Mutational analysis of a nanobody designed against a PilZ domain-containing protein

The target was a PilZ domain-containing protein from Rhodocyclales.

Target sequence: MEHRLYRRRSIAISFRVYDDETGQFIGRIGDISKGGLLVYGPSRLPVDRLYRLRIDLPDDHGNPRSVKLIAKSMWSGRDTNPELFSTGFRLFELEKPDNSAALQALLSRFTVAFDEDDDH

Starting nanobody, numbered sequentially rather than by an antibody scheme: EVQLVESGGGVVQPGGSLRLSCAASGFTFRFGRMYWYRQAAGIERELIASILGIDIATYVDSVKGRFTISRDNSENTMYLQMNSLRAEDTGLYYCAKLKMNPLRPPSEDDDNYYWGQGTLVTVSS

Predicted structure:
């Protein structure tokens, strides 16, 4: 039960994306690749705007953890769910080791075969 | 390589129920946006439901209240519970995942999605 509770809290908290400069909640990650990020959130964002994104990635114990990435909004529009907007971000400055490490941390949490941690 | 495999289709009487499953593999991201589509004979595929994460679901009006989309991340599987089935629900049911393209907004073109092979649902008396 505690493992399932922690997994539920981790899923509910993790993958949230904030503007690190303003603290604005931007949304939740819908997909990620080596060069880009799709985020679904409550607002359409300005296009062609450079952001420092803070992405929450609590560990398996629920301890706060986040990574930061530099990204530019490439498009933003209303989703088929009328309460959501989607925004595509292109990632920048990935040649810098800290940014590459941040992306790898994010990818490892999202791109690993995230098998049943509690049901093994 | 992304693979999506649907199962759970079959023949059922009107008013009956079926639960469809979509087993995912090769996917880099199991919390993201996923979709159910259906295709009746002679018609283009139509979106019927989508889910973001485990709790944000959207339905088209024709299935709202009868169908429930859900996801079990421990099983890497998405489900579609279909109740109160009608003859017009007959068709080939596909699960889908949008291909990542951060440079352009998503479009409805089939090439923008990964598709399963489909599972057939027949509602007949």
């Amino acid at each position: 039960m505690e493992h399932r509770l922690y997994r539920r809290r981790s899923i509910a908290i993790s993958f949230r994306v904030y503007d690190d400069e303003t603290g604005q909640f931007i949304g939740r990650i819908g997909d990620i690749s080596k060069g880009g990020l799709l985020v679904y959130g409550p607002s359409r964002l300005p296009v062609d705007r450079l952001y420092r994104l803070r992405i929450d990635l609590p560990d398996d114990h629920g301890n706060p953890r986040s990574v930061k990435l530099i990204a530019k909004s490439m498009w933003s529009g209303r989703d088929t769910n009328p309460e959501l907007f989607s925004t595509g971000f292109r990632l920048f400055e990935l040649e810098k080791p800290d940014n590459s490490a941040a992306l790898q941390a994010l990818l490892s949490r999202f791109t690993v075969a995230f098998d049943e941690d509690d049901d093994h | 390589e992304v693979q999506l495999v649907e199962s759970g289709g079959g023949v059922v009487q009107p008013g009956g129920s079926l639960r469809l499953s979509c087993a995912a593999s090769g996917f880099t991201f199991r919390f993201g946006r996923m979709y159910w589509y259906r295709q009746a004979a002679g018609i283009e595929r139509e979106l019927i439901a989508s889910i973001l994460g485990i709790d944000i679901a959207t339905y088209v009006d024709s299935v709202k209240g009868r169908f429930t989309i859900s996801r079990d991340n421990s099983e890497n599987t998405m489900y579609l519970q279909m109740n109160s089935l009608r003859a017009e629900d007959t068709g080939l049911y596909y699960c889908a995942k949008l291909k990542m393209n951060p440079l352009r907004p998503p479009s409805e073109d089939d090439d923008n999605y990964y598709w399963g092979q489909g599972t057939l649902v027949t509602v007949s008396s």

All structures and outcomes described here were computed, and none was measured.

The T28S/P106L mutant behaved in the prediction as a weaker binder than the starting design, which remained the baseline. Binder T28 in CDR1 had rested against target T111, and binder P106 in CDR3 against target W75. The mutant could not be placed reliably, so its contacts offered no explanation.

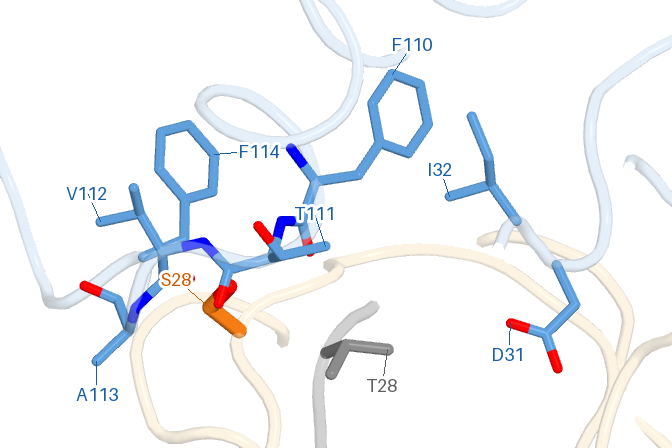
T28S overlaid on the baseline pose near target F110 and T111, with the old side chain gray, the new one orange and target residues blue. Only one of the repeated predictions is pictured each time, with dashes for its possible hydrogen bonds; the description keeps to bonds found in a majority of the models.

T58S/P106V roughly matched the baseline in predicted binding and was not retained. In CDR2, serine preserved threonine's hydrogen bond and packing with target N81, suggesting that the methyl group was dispensable. Binder V106 still touched target W75 and also reached L38, without evident benefit.

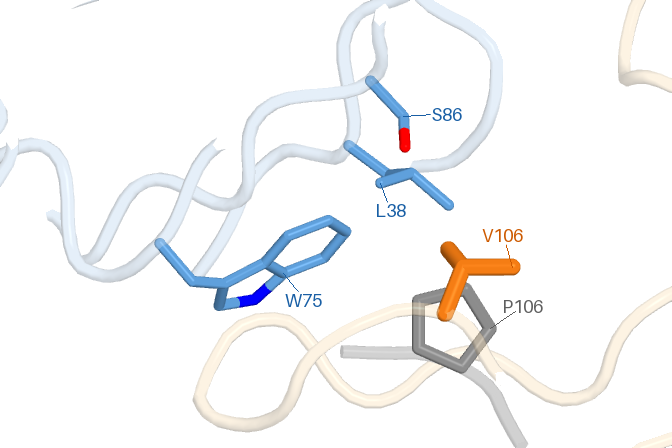
P106V beside target L38, W75 and S86.

With M100F/P102V, predicted binding improved, and this mutant became the baseline. In CDR3, phenylalanine kept methionine's contacts with target D31, G36, L37 and L38, and exchanged I32 for S33 and W75. Binder V102 preserved a backbone hydrogen bond to target W75 and added packing against F89 and R90, although binder L103 lost target M74. Broader nonpolar coverage of these strands probably helped, but neither mutation was tested alone.

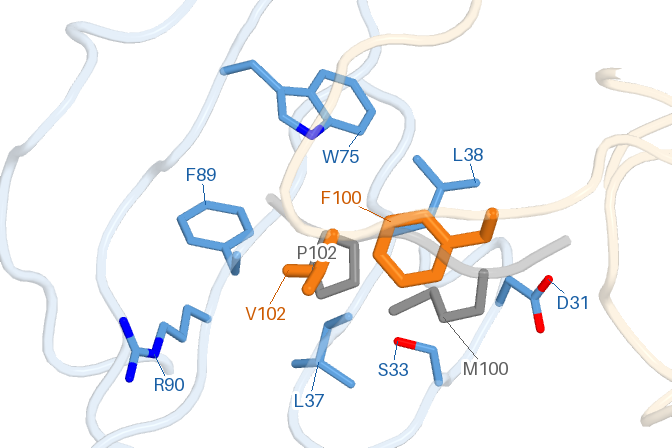
M100F and P102V with target S33, L38, W75, F89 and R90.

The F31I/V102L mutant looked like a poorer binder in the model and was discarded. In CDR1, isoleucine touched target F15 and F110 as phenylalanine had. Binder L102 kept the backbone bond to target W75 but lost F89 and R90, suggesting that the shorter, β-branched valine fitted that surface better.

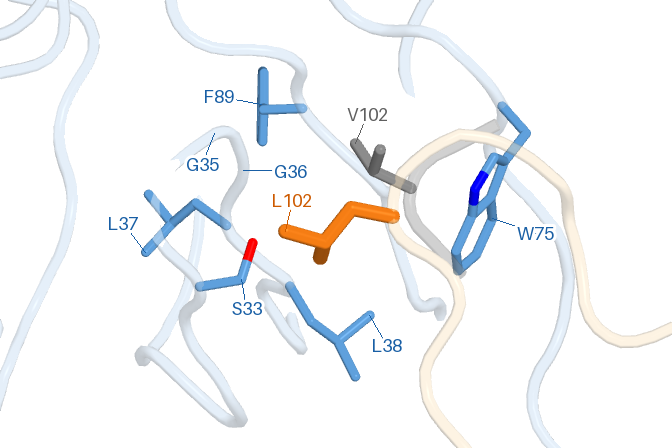
V102L near target G36, W75 and F89.

G32A/L98G was expected to improve binding, and both mutations were carried forward. Binder residue 32 grazed target G30 before and after, while removing the leucine side chain in CDR3 ended marginal contacts with target L38 and Y40. The nanobody shifted, bringing its F31, L52 and F100 against target G30, L84 and I32, respectively, while binder I56 left target R28. Any benefit therefore seemed to come indirectly, from reseating the loops.

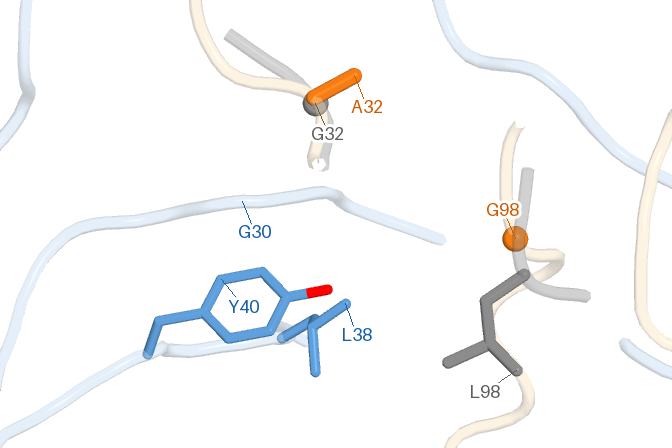
G32A and L98G near target G30, L38 and Y40.

Mutant A32Q/Y114H behaved as a compromised binder in the calculation and was set aside. Glutamine hydrogen-bonded to target D31 and the G30 backbone, where alanine had made only glancing contact. However, binder H114 no longer brushed target A113 and F114, and binder L52 lost target L84. The new polar contacts may not have repaid the cost of shedding water.

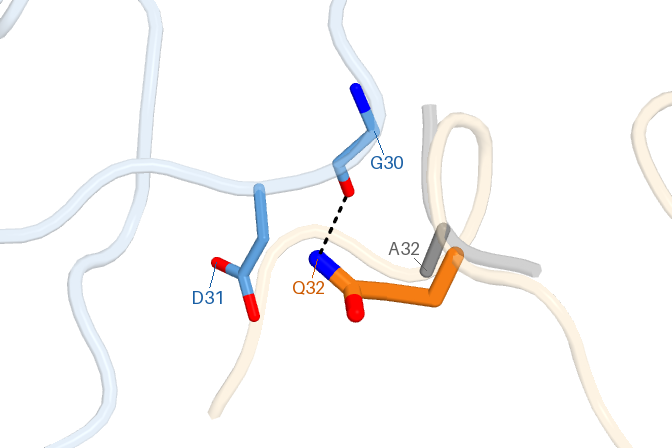
A32Q beside target G30 and D31.

F31S/V102N fell far below the baseline in predicted binding. Binder F31 had lain against target I13, S14, F15, G30 and F110, and binder V102 against target G36 and R90. No dependable pose emerged, but placing small polar residues at both sites plausibly removed important hydrophobic packing.

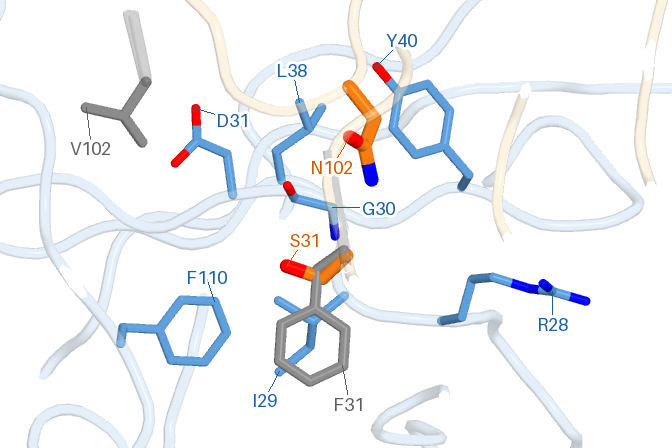
F31S and V102N overlaid on the baseline pose, with target I29, G30, L38 and F110.

For A32G/F100M, which restored two starting residues, modelled binding became much worse. Glycine gained a main-chain hydrogen bond with target G30, but methionine did not reach target S33 or W75 as the ring had. Binder L52 and T58 also lost packing against target L84 and N81, respectively. The result was consistent with a preference for an aromatic side chain at position 100.

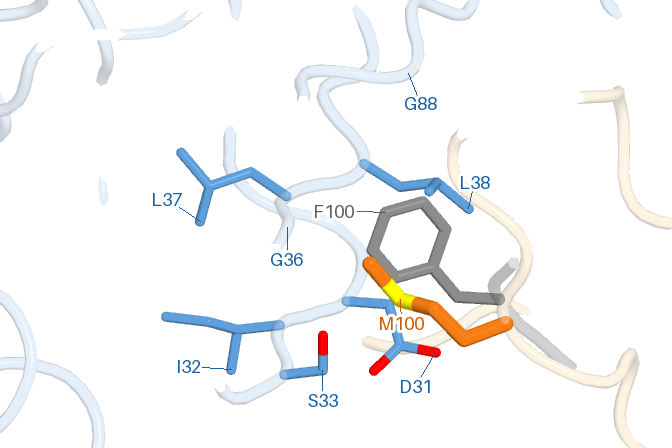
F100M among target D31, I32, S33 and L38.

The R104G/Y114I mutant looked far weaker than the baseline in the prediction. Binder residue 104 kept its backbone bond to target W75, but binder I114 gave up tyrosine's light contact with target A113 to D115, and binder F31 lost target G30. These modest changes did not readily explain so large a decline, although glycine may have loosened CDR3.

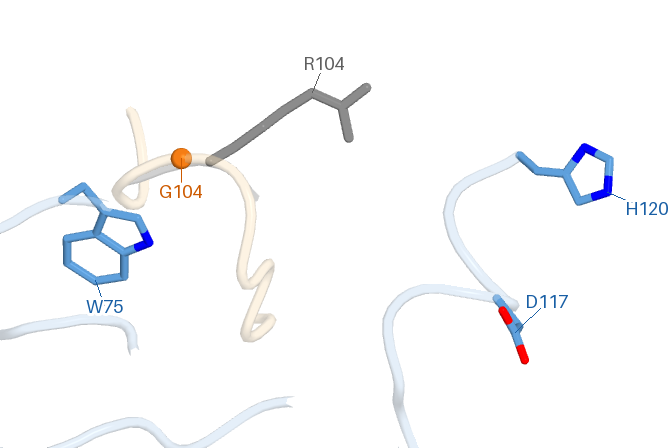
R104G with target W75, D117 and H120.

K97H/N101Q was expected to weaken binding severely. Binder K97 had formed a salt bridge with target D31, whereas histidine, shorter and mostly neutral, found no lasting partner. Binder residue 101 retained its backbone bond to target W75. The pose moved, separating binder L52 from target L84 and binder F100 from target I32. The missing charge pair was a likely cause, though it was not isolated.

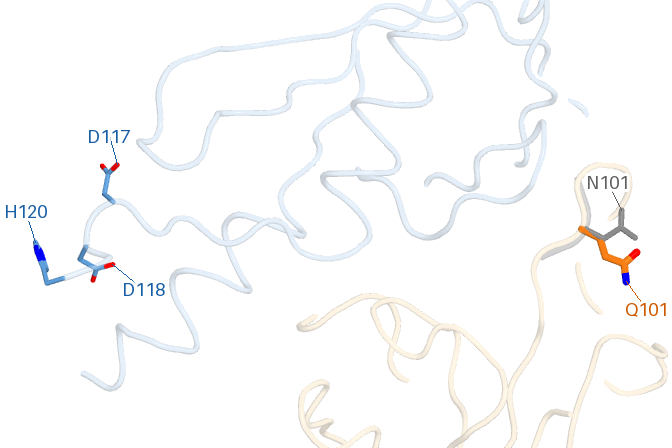
N101Q near target D117, D118 and H120.

Mutant R30S/F31I behaved as an improved binder in the model and became the baseline. Binder R30 had touched target I13 but lay close to the likewise positive target R109, and serine made neither interaction. Binder I31 kept target F15, G30 and F110 while trading I13 and S14 for I29. Relief of charge repulsion was a plausible explanation, especially as F31I had earlier appeared in an unfavorable pair, but the altered packing may also have contributed.

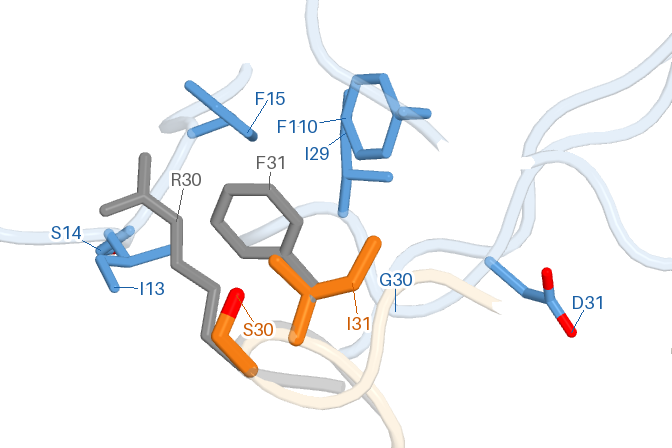
R30S and F31I with target I13, F15, I29 and F110.

L103Y/E108Y stood about level with the baseline in computed binding and was not adopted. Binder Y103 settled against target M74 and R90, where leucine had only skimmed M74 and W75. Binder Y108 reached target T80, whereas glutamate had lacked a consistent partner. Extra aromatic contact at these CDR3 positions apparently added little.

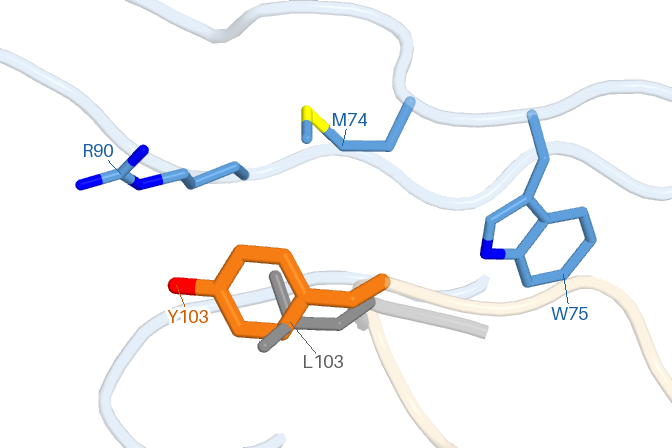
L103Y beside target M74, W75 and R90.

With G26A/L52M, predicted binding declined. Binder residue 26 remained at the fringe of the interface, near target T111 to A113. In CDR2, methionine kept leucine's contacts with target Y40 and L84 but lost R28, and the hydrogen bond between binder T58 and target N81 disappeared. Branched leucine may have seated this loop better than flexible methionine.

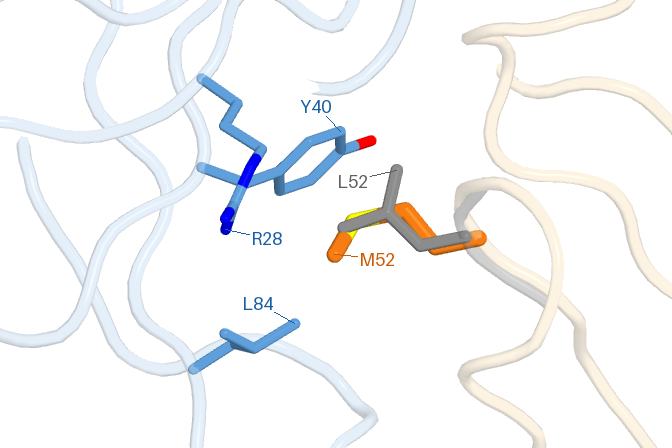
L52M with target R28, Y40 and L84.

The R33T/I56F mutant looked worse than the baseline when modelled. Threonine stayed against target Y40 and hydrogen-bonded to it, but arginine's salt bridge to target D79 was lost. Binder F56 added target E83 to the existing L84 contact, and binder Y35 and Y113 gained hydrogen bonds to target D79 and T80, respectively. These additions perhaps could not replace the charge pair.

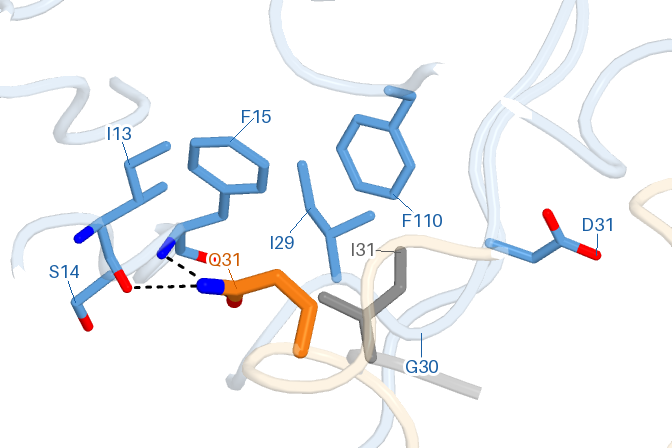
I31Q, from the I31Q/F100G mutant, near target F15, I29, G30 and F110.



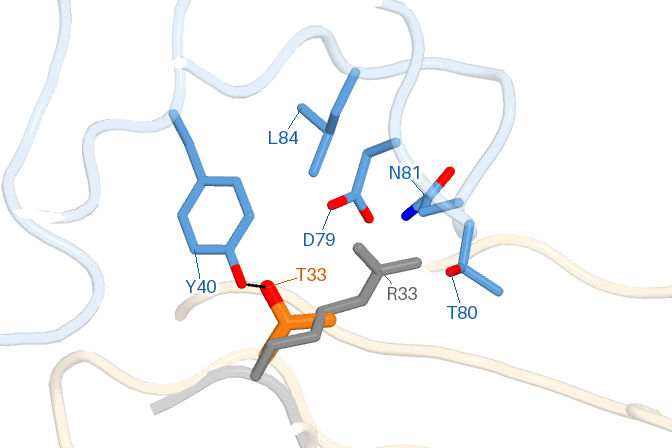
R33T near target Y40, D79 and T80.

I31Q/F100G, made from the same baseline just before R33T/I56F, was expected to weaken binding greatly. Binder I31 had occupied the hydrophobic patch around target F15, I29 and F110, and binder F100 had covered target D31 to S33, G36 to L38 and W75. The mutant had no trustworthy pose, presumably because one anchor became polar while the other lost its side chain.

Mutant T28Y/F100I behaved as a much poorer binder in the prediction. Tyrosine kept target F110 and reached I32, L107 and V112, but gave up threonine's hydrogen bonds to the target T111 backbone. Binder I100 lost target L38 and W75, the nanobody moved, and binder V102 no longer bonded to W75. Either mutation could have accounted for the decline.

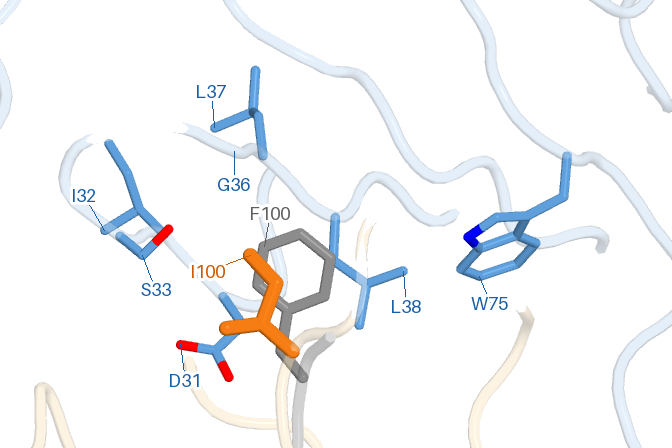
F100I among target D31, S33, L38 and W75.

F27E/L52P underperformed the baseline by a wide predicted margin. Binder F27 had only brushed target T111, whereas binder L52 had packed against target R28, Y40 and L84. Neither replacement maintained contact, and in the shifted pose binder T28 lost target F110 and T111. Proline may have distorted CDR2, and glutamate may have disturbed the fold of CDR1.

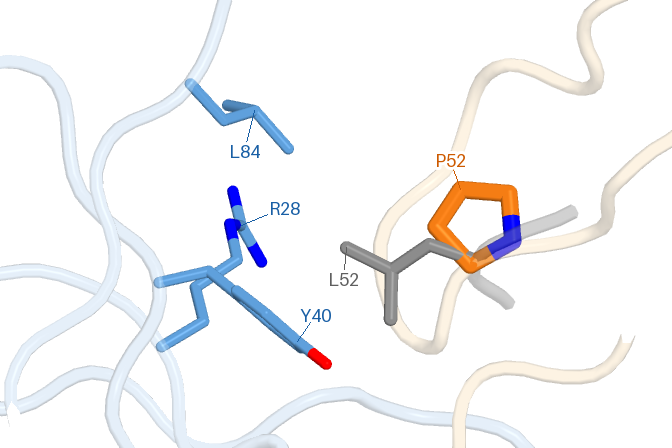
L52P with target R28, Y40 and L84.

With I56V/R104Q, predicted binding stayed about where it was, and the baseline was kept. The shorter valine only grazed target R28, N81 and L84, where isoleucine had rested against L84, and binder R33 gained a hydrogen bond to target T80. Binder Q104 preserved the backbone bond to target W75, suggesting that a positive charge was unnecessary there.

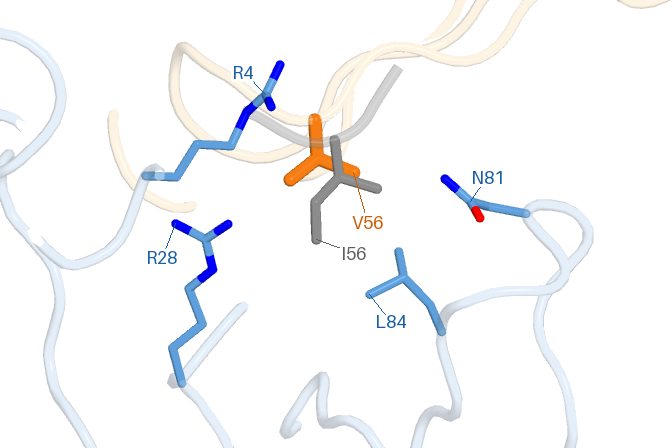
I56V near target R28, N81 and L84.

The best design overall carried R30S, F31I, G32A, L98G, M100F and P102V. It was predicted to bind far better than the starting nanobody, with moderate confidence in the modelled interface.

Final sequence: EVQLVESGGGVVQPGGSLRLSCAASGFTFSIARMYWYRQAAGIERELIASILGIDIATYVDSVKGRFTISRDNSENTMYLQMNSLRAEDTGLYYCAKGKFNVLRPPSEDDDNYYWGQGTLVTVSS

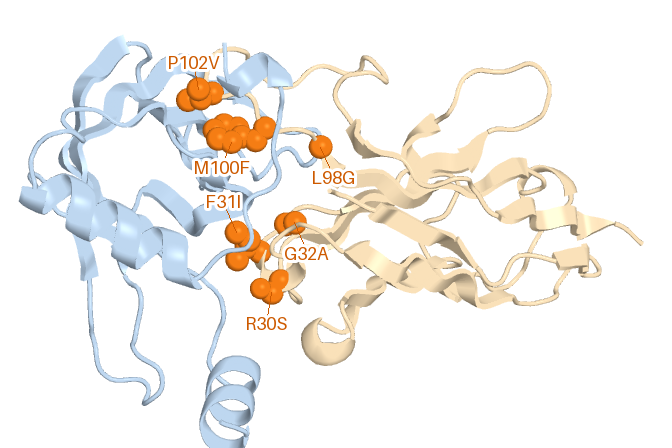
The final complex, with the target pale blue, the binder pale orange and side chains that differ from the start as orange spheres.

The predictions favored hydrophobic anchors flanked by complementary charges, although the paired mutations left individual contributions uncertain. The preferred anchors were an aromatic binder F100 against target L38 and W75, a compact V102 against target F89 and R90, a nonpolar residue 31 against target F15 and F110, and L52 against target Y40 and L84. Binder K97, R33 and D55 paired with target D31, D79 and R28, respectively. Small hydroxyl-bearing residues at binder positions 28 and 58 bonded to target T111 and N81, and the CDR3 backbone bonded to target W75. The predictions argued against making the anchors polar or tiny, removing the positive charge at binder position 33 or 97, placing one near target R109, and introducing proline at binder position 52 or glycine at 104.